Point mutations in a nanobody designed against a DUF3088 domain-containing protein

The starting design was a 119-residue nanobody (VHH) modelled against a DUF3088 domain-containing protein from Alphaproteobacteria. All structures and binding outcomes here came from computation, and none from measurement.

Target sequence: MNATQDRLFLLKQGFESPDYPGQRFFCWHCALLDGLLLTYPELTRKLSVERIEWSGPRKKIIALVGENNQSLPLLLLPQGETSVHQTGVFDGRSFISDKDAILQLLAERHGFPRLFPG

Starting nanobody sequence: QVQLVESGGGLVQAGGSLRLSCAASGSILSINFAGWYRQAPGKQRELVAAIDSDGSTNYADSVKGRFTISRDNAKNTVYLQMNSLKPGDTAVYYCNLILKLSSRRGRYWGQGTQVTVSS

Predicted starting complex, target first:
């Protein structure tokens, strides 16, 4: 059940923007996380992952963490849980909207390798 | 240069109250996130209470109903009102702020203030 797991939201890669018709982009923060998920699928057993379209407004994200917190990647903690790495709170729910903080949480709670220093 | 000044800790008997303060100095545009964390001997640092830029709050289950986080944006100060204190609340308390500055955003930790609750 997603309500008892950390929930990771990533931007779907290869997105287009109306400001740049005909061009495809990727978000390197989300691509880094996608790379870890691909490399260590066994470590995602207690992690829910969902990919979100680039275009705004991101209604699902807004409903979860508010209008001012639509950036991706985003990690939402289960109700009632907190983290030293969290960057925000919305409607009683803790979240992390910083790539480096998400990487630290993934290493500590899910056993992913740590980012190499340097 | 940003500095955080924590105050309000000390020794208190069970059932008593303390109010912690965390004041940020420098050229600060806003507080985007504030959290009070605590660390007891031999344990990991844990979040006690958090408040977001929109005023949304979150509390650890162990302190719900007893602790209240608040902030005064004009003074760039965050408070933790701790009521009905228990010996299990004994810890070093740290404030953690994410501050928006003119050119960047940064996470800052206070030095910690001891809270000791005697039975």
């Amino acid at each position: 059940m997603n309500a008892t797991q950390d929930r990771l939201f990533l931007l779907k890669q290869g997105f287009e923007s109306p400001d740049y018709p005909g061009q495809r982009f990727f978000c390197w923060h989300c691509a880094l996380l996608d790379g870890l998920l691909l490399t260590y699928p066994e470590l995602t057993r207690k992690l829910s992952v969902e990919r979100i379209e680039w275009s705004g407004p991101r209604k699902k994200i807004i409903a979860l963490v508010g209008e001012n917190n639509q950036s991706l990647p985003l990690l939402l903690l289960p109700q009632g849980e907190t983290s030293v790495h969290q960057t925000g709170v919305f409607d009683g729910r803790s979240f992390i909207s910083d790539k480096d903080a998400i990487l630290q949480l993934l290493a500590e709670r899910h056993g992913f390798p740590r980012l190499f220093p340097g | 240069q940003v500095q955080l000044v924590e105050s309000g800790g000390g020794l208190v008997q069970a059932g008593g109250s303390l109010r912690l303060s965390c004041a940020a100095s420098g050229s600060i545009l806003s507080i985007n996130f504030a959290g009070w964390y605590r660390q007891a001997p031999g344990k990991q640092r844990e979040l006690v209470a958090a408040i977001d830029s929109d005023g949304s709050t979150n509390y650890a289950d162990s302190v719900k109903g007893r602790f209240t986080i608040s902030r005064d944006n004009a003074k760039n100060t965050v408070y933790l009102q701790m009521n009905s204190l228990k010996p299990g609340d004994t810890a070093v308390y740290y404030c953690n702020l994410i501050l928006k500055l003119s050119s960047r955003r940064g996470r800052y930790w206070g030095q910690g203030t001891q809270v000791t609750v005697s039975s």

Residues are numbered sequentially along each chain, not by an antibody scheme. The nanobody sat along a target loop, Thr82 to Gln86, and the strand that follows it, Thr87 to Phe90. Its framework residues Tyr37, Arg45 and Leu47 covered the loop, while Phe33 of CDR1 lay across the target's Gln86, Thr87 and Gly88. In CDR2, Asp52, Ser56 and Asn58 gathered around the target's Val89. In CDR3, Ile98 rested on the target's Thr87, and Arg107 hydrogen-bonded to the loop's backbone.

Each mutant carried one nanobody mutation and was compared with the reference, the best design up to that point. The starting design was the first reference.

For Ser56Trp, predicted binding to the target was lower. The small CDR2 serine had lain against the target's Val89 and Phe90. Tryptophan offers far more hydrophobic surface, but the mutant had no reliable placement on the target, suggesting that the indole was hard to accommodate.

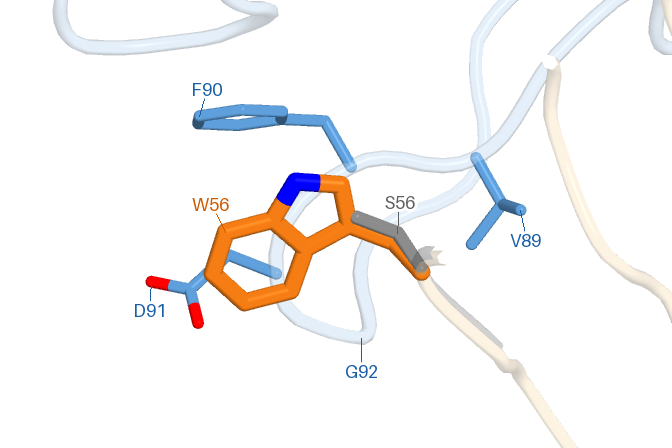
Ser56Trp laid onto the reference pose near the target's Val89, Phe90 and Asp91, with the old side chain gray, the new one orange and target residues blue. These views use one predicted model apiece and draw its polar contacts as dashes; a bond that most other predictions lack is treated as absent in the text.

With Ile51Phe, binding dropped, according to the model. This CDR2 isoleucine only grazed the target's Val89, and the mutant yielded no trustworthy complex. So faint a contact does not explain the loss, though the ring may have disturbed the nanobody's own packing.

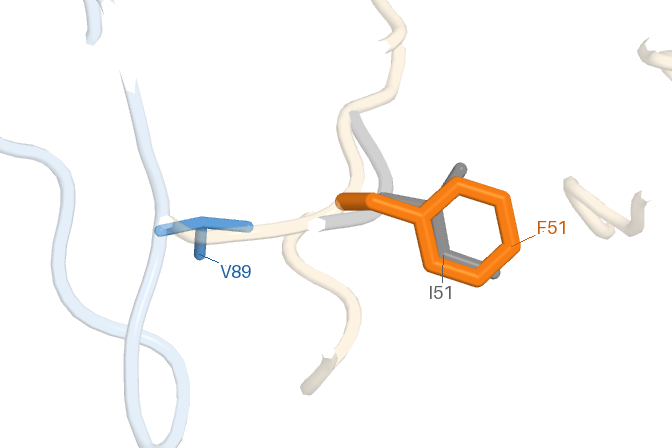
Ile51Phe overlaid on the reference pose, with the target's Val89.

The computed verdict on Ile98Phe was greatly improved binding. Isoleucine had contacted only the target's Thr87, whereas phenylalanine also reached its Asp98, so the broader side chain probably filled the space under CDR3 better. Nearby, the nanobody's Arg107 gave up hydrogen bonds to the target backbone at His85 and Gln86 and settled against Thr87 and Ala101. The nanobody's Phe33 also picked up the target's Val89. This mutant became the reference.

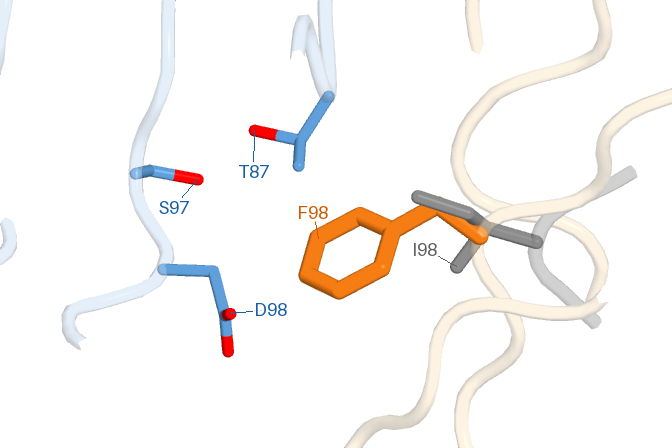
Ile98Phe beside the target's Thr87, Ser97 and Asp98.

For Phe33Tyr, predicted binding was higher. The CDR1 ring stayed on the target's Gln86, Thr87 and Gly88, lost its contact with Val89 and gained a hydrogen bond to Gln86. Tyrosine plausibly suited this spot because it kept a flat face over the glycine while offering a hydroxyl to a polar neighbour. The nanobody's Arg107 also met the target's Asp98. The new reference was Phe33Tyr/Ile98Phe.

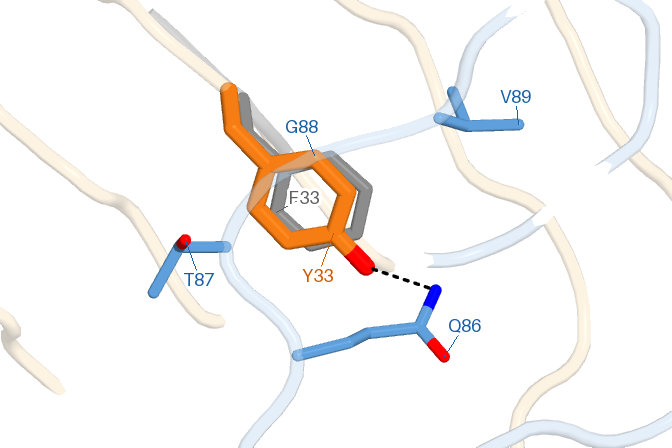
Phe33Tyr with the target's Gln86, Thr87, Gly88 and Val89.

When Ser56Trp was tried on this new background, modelled binding fell sharply. The serine now only brushed the target's Val89 and Asp91, yet tryptophan again left no dependable pose. A lightly engaged residue, it seemed, did not necessarily have room around it for a large one.

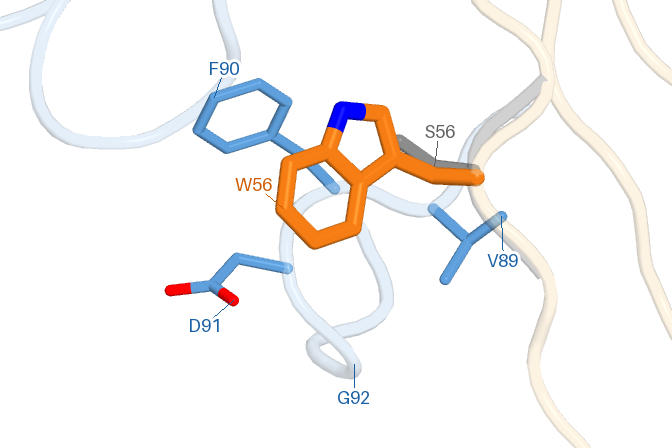
Ser56Trp overlaid on the reference pose, near the target's Val89, Phe90, Asp91 and Gly92.

The prediction for Tyr33Val was much weaker binding, with no convincing complex. Valine could neither span the target's Gln86 to Gly88 nor hydrogen-bond to Gln86. Since phenylalanine had supported a pose without that bond, losing the ring was probably the greater cost.

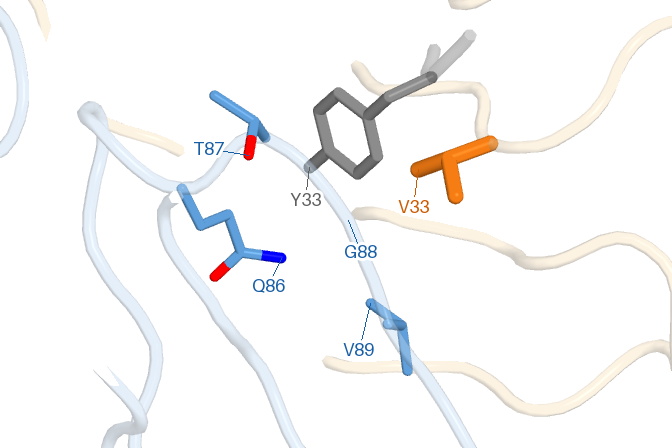
Tyr33Val with the target's Gln86 through Val89.

For Asn58Leu, computed binding was higher. The CDR2 asparagine had hydrogen-bonded to the target's Ser94 in the starting design, but by now it simply rested on Val89 and Gly92. Leucine kept both contacts, and a nonpolar side chain likely matched that surface better than an amide without a partner. The nanobody's Ser56 closed onto the target's Val89, while its Arg107 left the target's Asp98. The reference became Phe33Tyr/Asn58Leu/Ile98Phe.

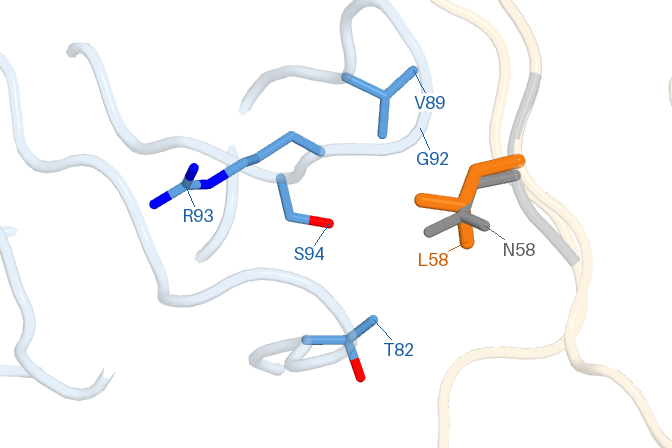
Asn58Leu near the target's Val89, Gly92 and Ser94.

With Asp52Val, binding declined in the model. The CDR2 aspartate had both contacted the target's Val89 and hydrogen-bonded to its backbone. Valine lay against Gly88 and Val89 but could not make that bond, and the nanobody's Ser56 lost its contact with the same target valine. Hydrophobic contact apparently did not pay for leaving a backbone group without its partner.

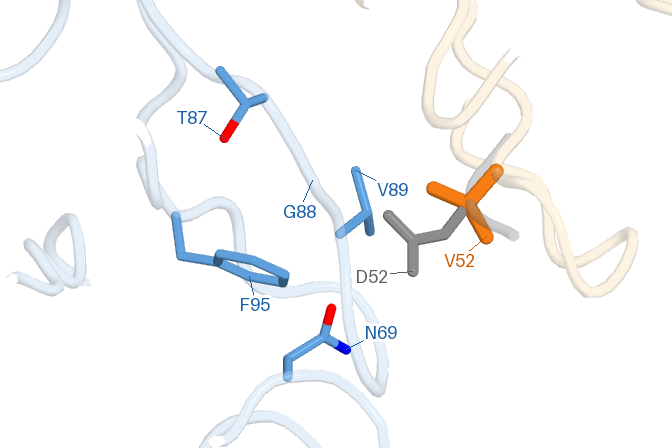
Asp52Val with the target's Gly88, Val89 and Phe95.

The modelled verdict on Tyr33Arg was much poorer binding, and the nanobody could not be placed with confidence. Arginine can donate hydrogen bonds, but its flexible, charged side chain was probably a poor substitute for a ring lying across the target's Gln86, Thr87 and Gly88.

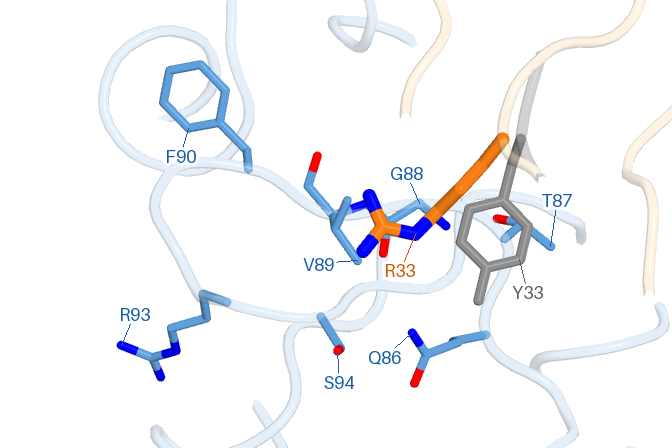
Tyr33Arg overlaid on the reference pose, with the target's Gln86, Thr87, Gly88 and Val89.

For Arg107Tyr, predicted binding was far lower. In the reference, this CDR3 arginine hydrogen-bonded to the target's Val84 backbone and to Gln104, and lay along His85, Thr87 and Ala101. It thus bridged the loop and a helix. The mutant had no reliable pose, perhaps because a rigid ring with one hydroxyl could not serve both hydrogen-bond partners.

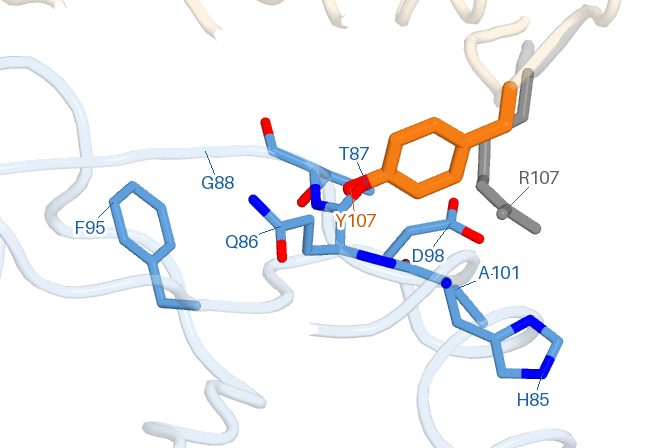
Arg107Tyr overlaid on the reference pose, near the target's His85, Thr87 and Ala101.

With Arg107Gln, binding dropped steeply in the prediction, again without a credible complex. Glutamine is flexible and can donate hydrogen bonds, but it is shorter and uncharged. Polarity alone seemed insufficient to link the target's Val84 and Gln104.

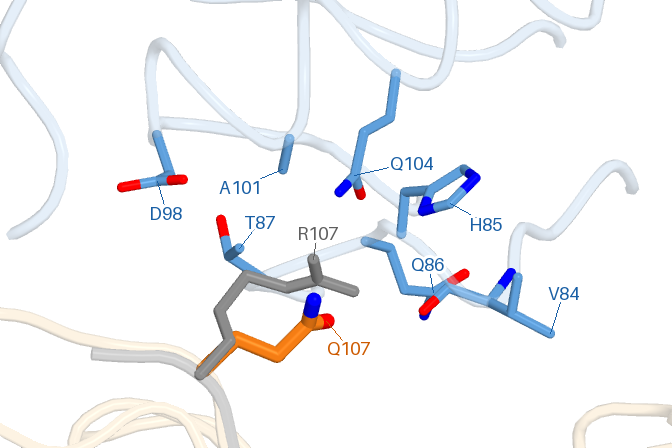
Arg107Gln overlaid on the reference pose, with the target's Val84, His85, Ala101 and Gln104.

The computed verdict on Ile51Asp was essentially unchanged binding. Aspartate, like isoleucine, made only glancing contact with the target's Val89. Together with the phenylalanine result, this suggested a position that gave little to the interface and was more sensitive to bulk than to charge. The reference kept Ile51.

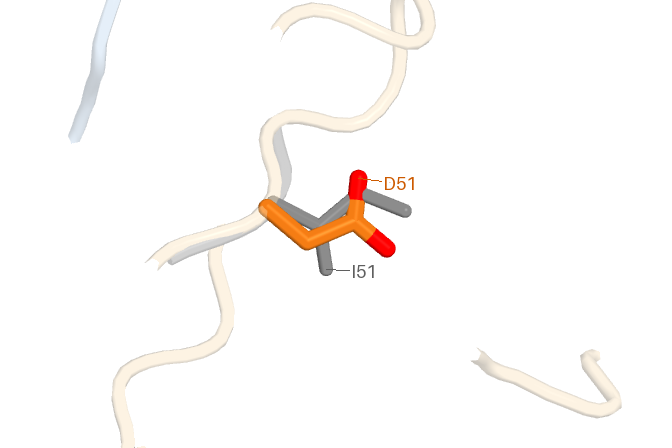
Ile51Asp, with no target residue close enough to be drawn.

For Asp52Leu, modelled binding was much lower. Like valine, leucine could not hydrogen-bond to the target's Val89 backbone, and this time no dependable pose remained. Its greater length may have added crowding to the missing bond.

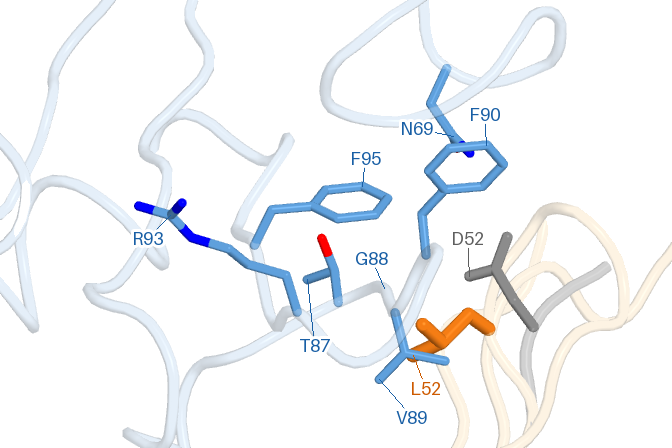
Asp52Leu overlaid on the reference pose, near the target's Gly88, Val89 and Phe90.

With Phe98Gln, binding fell heavily, according to the model. The complex still formed, but where the ring had covered the target's Thr87 and Asp98, glutamine scarcely reached Thr87. The nanobody's Ser56 also came away from the target's Val89. Phenylalanine had now outperformed both isoleucine and glutamine, pointing to a need for a broad nonpolar surface.

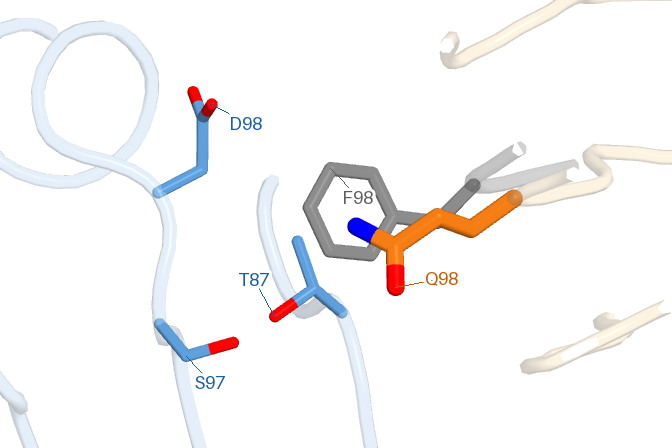
Phe98Gln beside the target's Thr87, Ser97 and Asp98.

The prediction for Asp52Tyr was greatly weakened binding, with no settled placement. Tyrosine can hydrogen-bond, but its hydroxyl sits at the far end of a large ring. It probably could not take over the short aspartate's bond to the target's Val89 backbone.

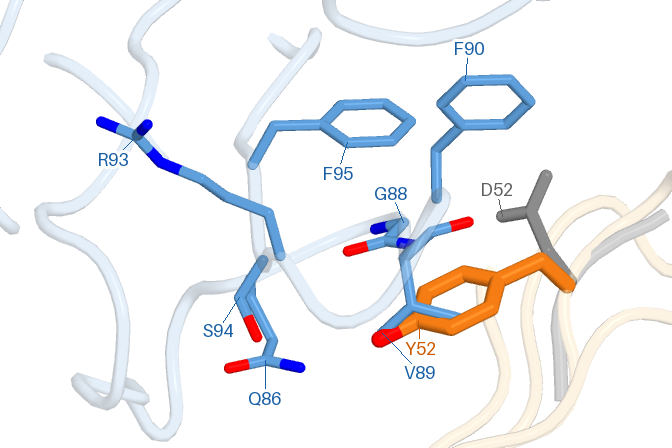
Asp52Tyr overlaid on the reference pose, with the target's Gly88, Val89, Phe90 and Ser94.

For Arg107Asn, computed binding was far lower, and the pose was unreliable. Asparagine is shorter even than glutamine, so it was unlikely to span the target's Val84 and Gln104 or replace the packing along His85, Thr87 and Ala101.

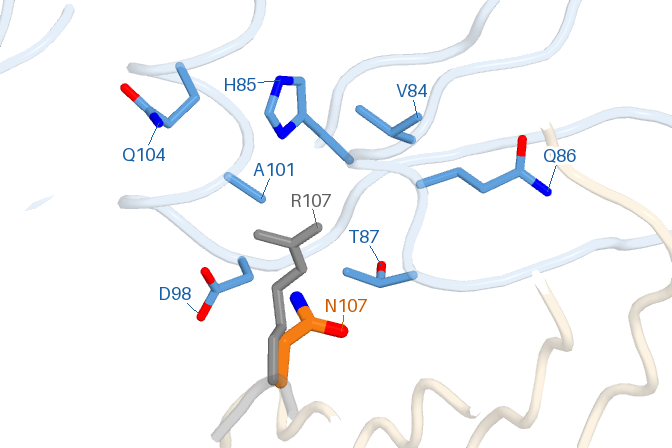
Arg107Asn with the target's Val84, His85, Ala101 and Gln104.

With Arg107Phe, modelled binding dropped sharply, leaving no trustworthy complex. Phenylalanine offered packing surface but neither of the arginine's hydrogen bonds. Rings and amides had both fared badly here, which suggested that reach, hydrogen-bond donors and perhaps positive charge were needed together.

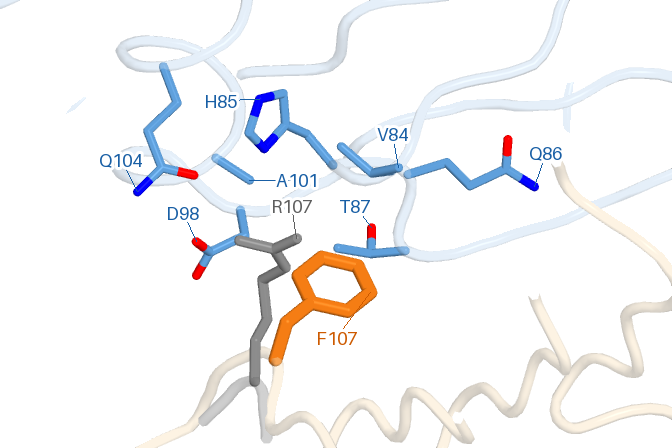
Arg107Phe overlaid on the reference pose, near the target's Val84, His85, Thr87 and Gln104.

The computed verdict on Tyr33Asp was much worse binding, without a convincing pose. A short, charged side chain would leave much of the target's Gln86 to Gly88 uncovered. Of the residues tried at this position, only the two aromatics supported a well-defined complex.

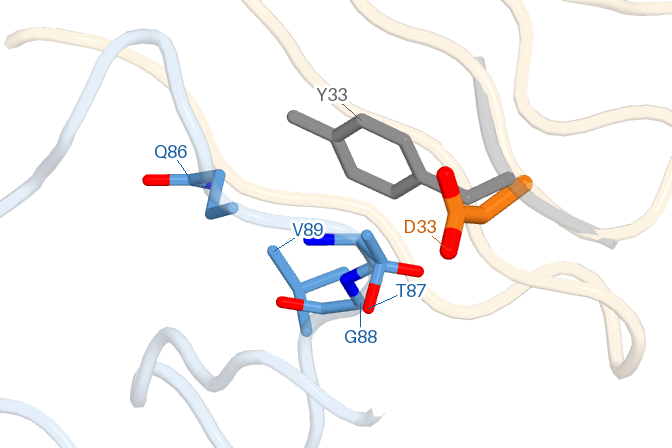
Tyr33Asp overlaid on the reference pose, with the target's Gln86 through Val89.

For Ala50Leu, predicted binding was far lower. The CDR2 alanine's methyl group sat directly against the target's Val89, and leucine left no reliable placement. Although its chemistry matched a valine, the contact was probably too snug for three more carbons.

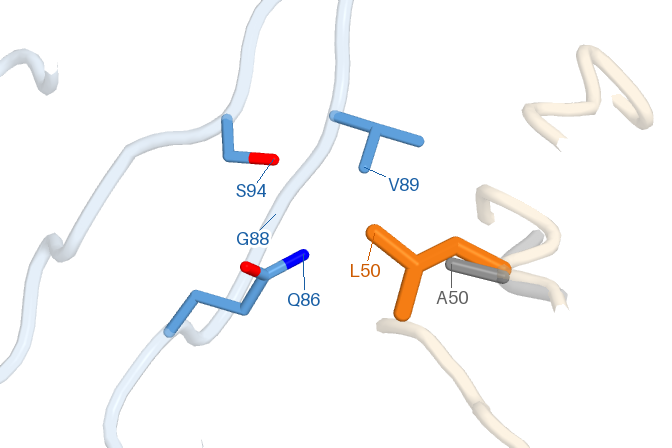
Ala50Leu overlaid on the reference pose, near the target's Gln86, Gly88, Val89 and Ser94.

The best design overall was Phe33Tyr/Asn58Leu/Ile98Phe. It was predicted to bind far better than the starting design, and its interface was modelled with confidence.

Final nanobody sequence: QVQLVESGGGLVQAGGSLRLSCAASGSILSINYAGWYRQAPGKQRELVAAIDSDGSTLYADSVKGRFTISRDNAKNTVYLQMNSLKPGDTAVYYCNLFLKLSSRRGRYWGQGTQVTVSS

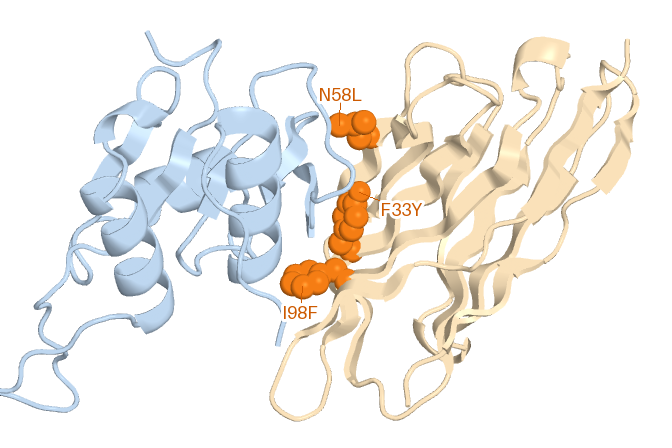
The final complex, with the target pale blue, the nanobody pale orange and the side chains that differ from the start as orange spheres.

For this target, the predictions favored a binder that covered the stretch from Thr82 to Val89 with closely fitted side chains. They favored tyrosine at nanobody position 33, lying over the target's Gly88 and hydrogen-bonding to Gln86, phenylalanine at 98 against the target's Thr87 and Asp98, and leucine at 58 against its Val89 and Gly92. Two polar anchors were best kept: Asp52 for the target's Val89 backbone, and Arg107 to bridge its Val84 and Gln104. The nanobody's framework residues Tyr37, Arg45, Leu47 and Trp109 covered the target's Thr82 to Val84, though none was varied.

The predictions disfavored added bulk at nanobody positions 50, 51 and 56, non-aromatic residues at 33 and 98, and every replacement tried for the two anchors. Extra hydrophobic surface appeared to help only where there was room for it and no side-chain hydrogen bond was given up in exchange.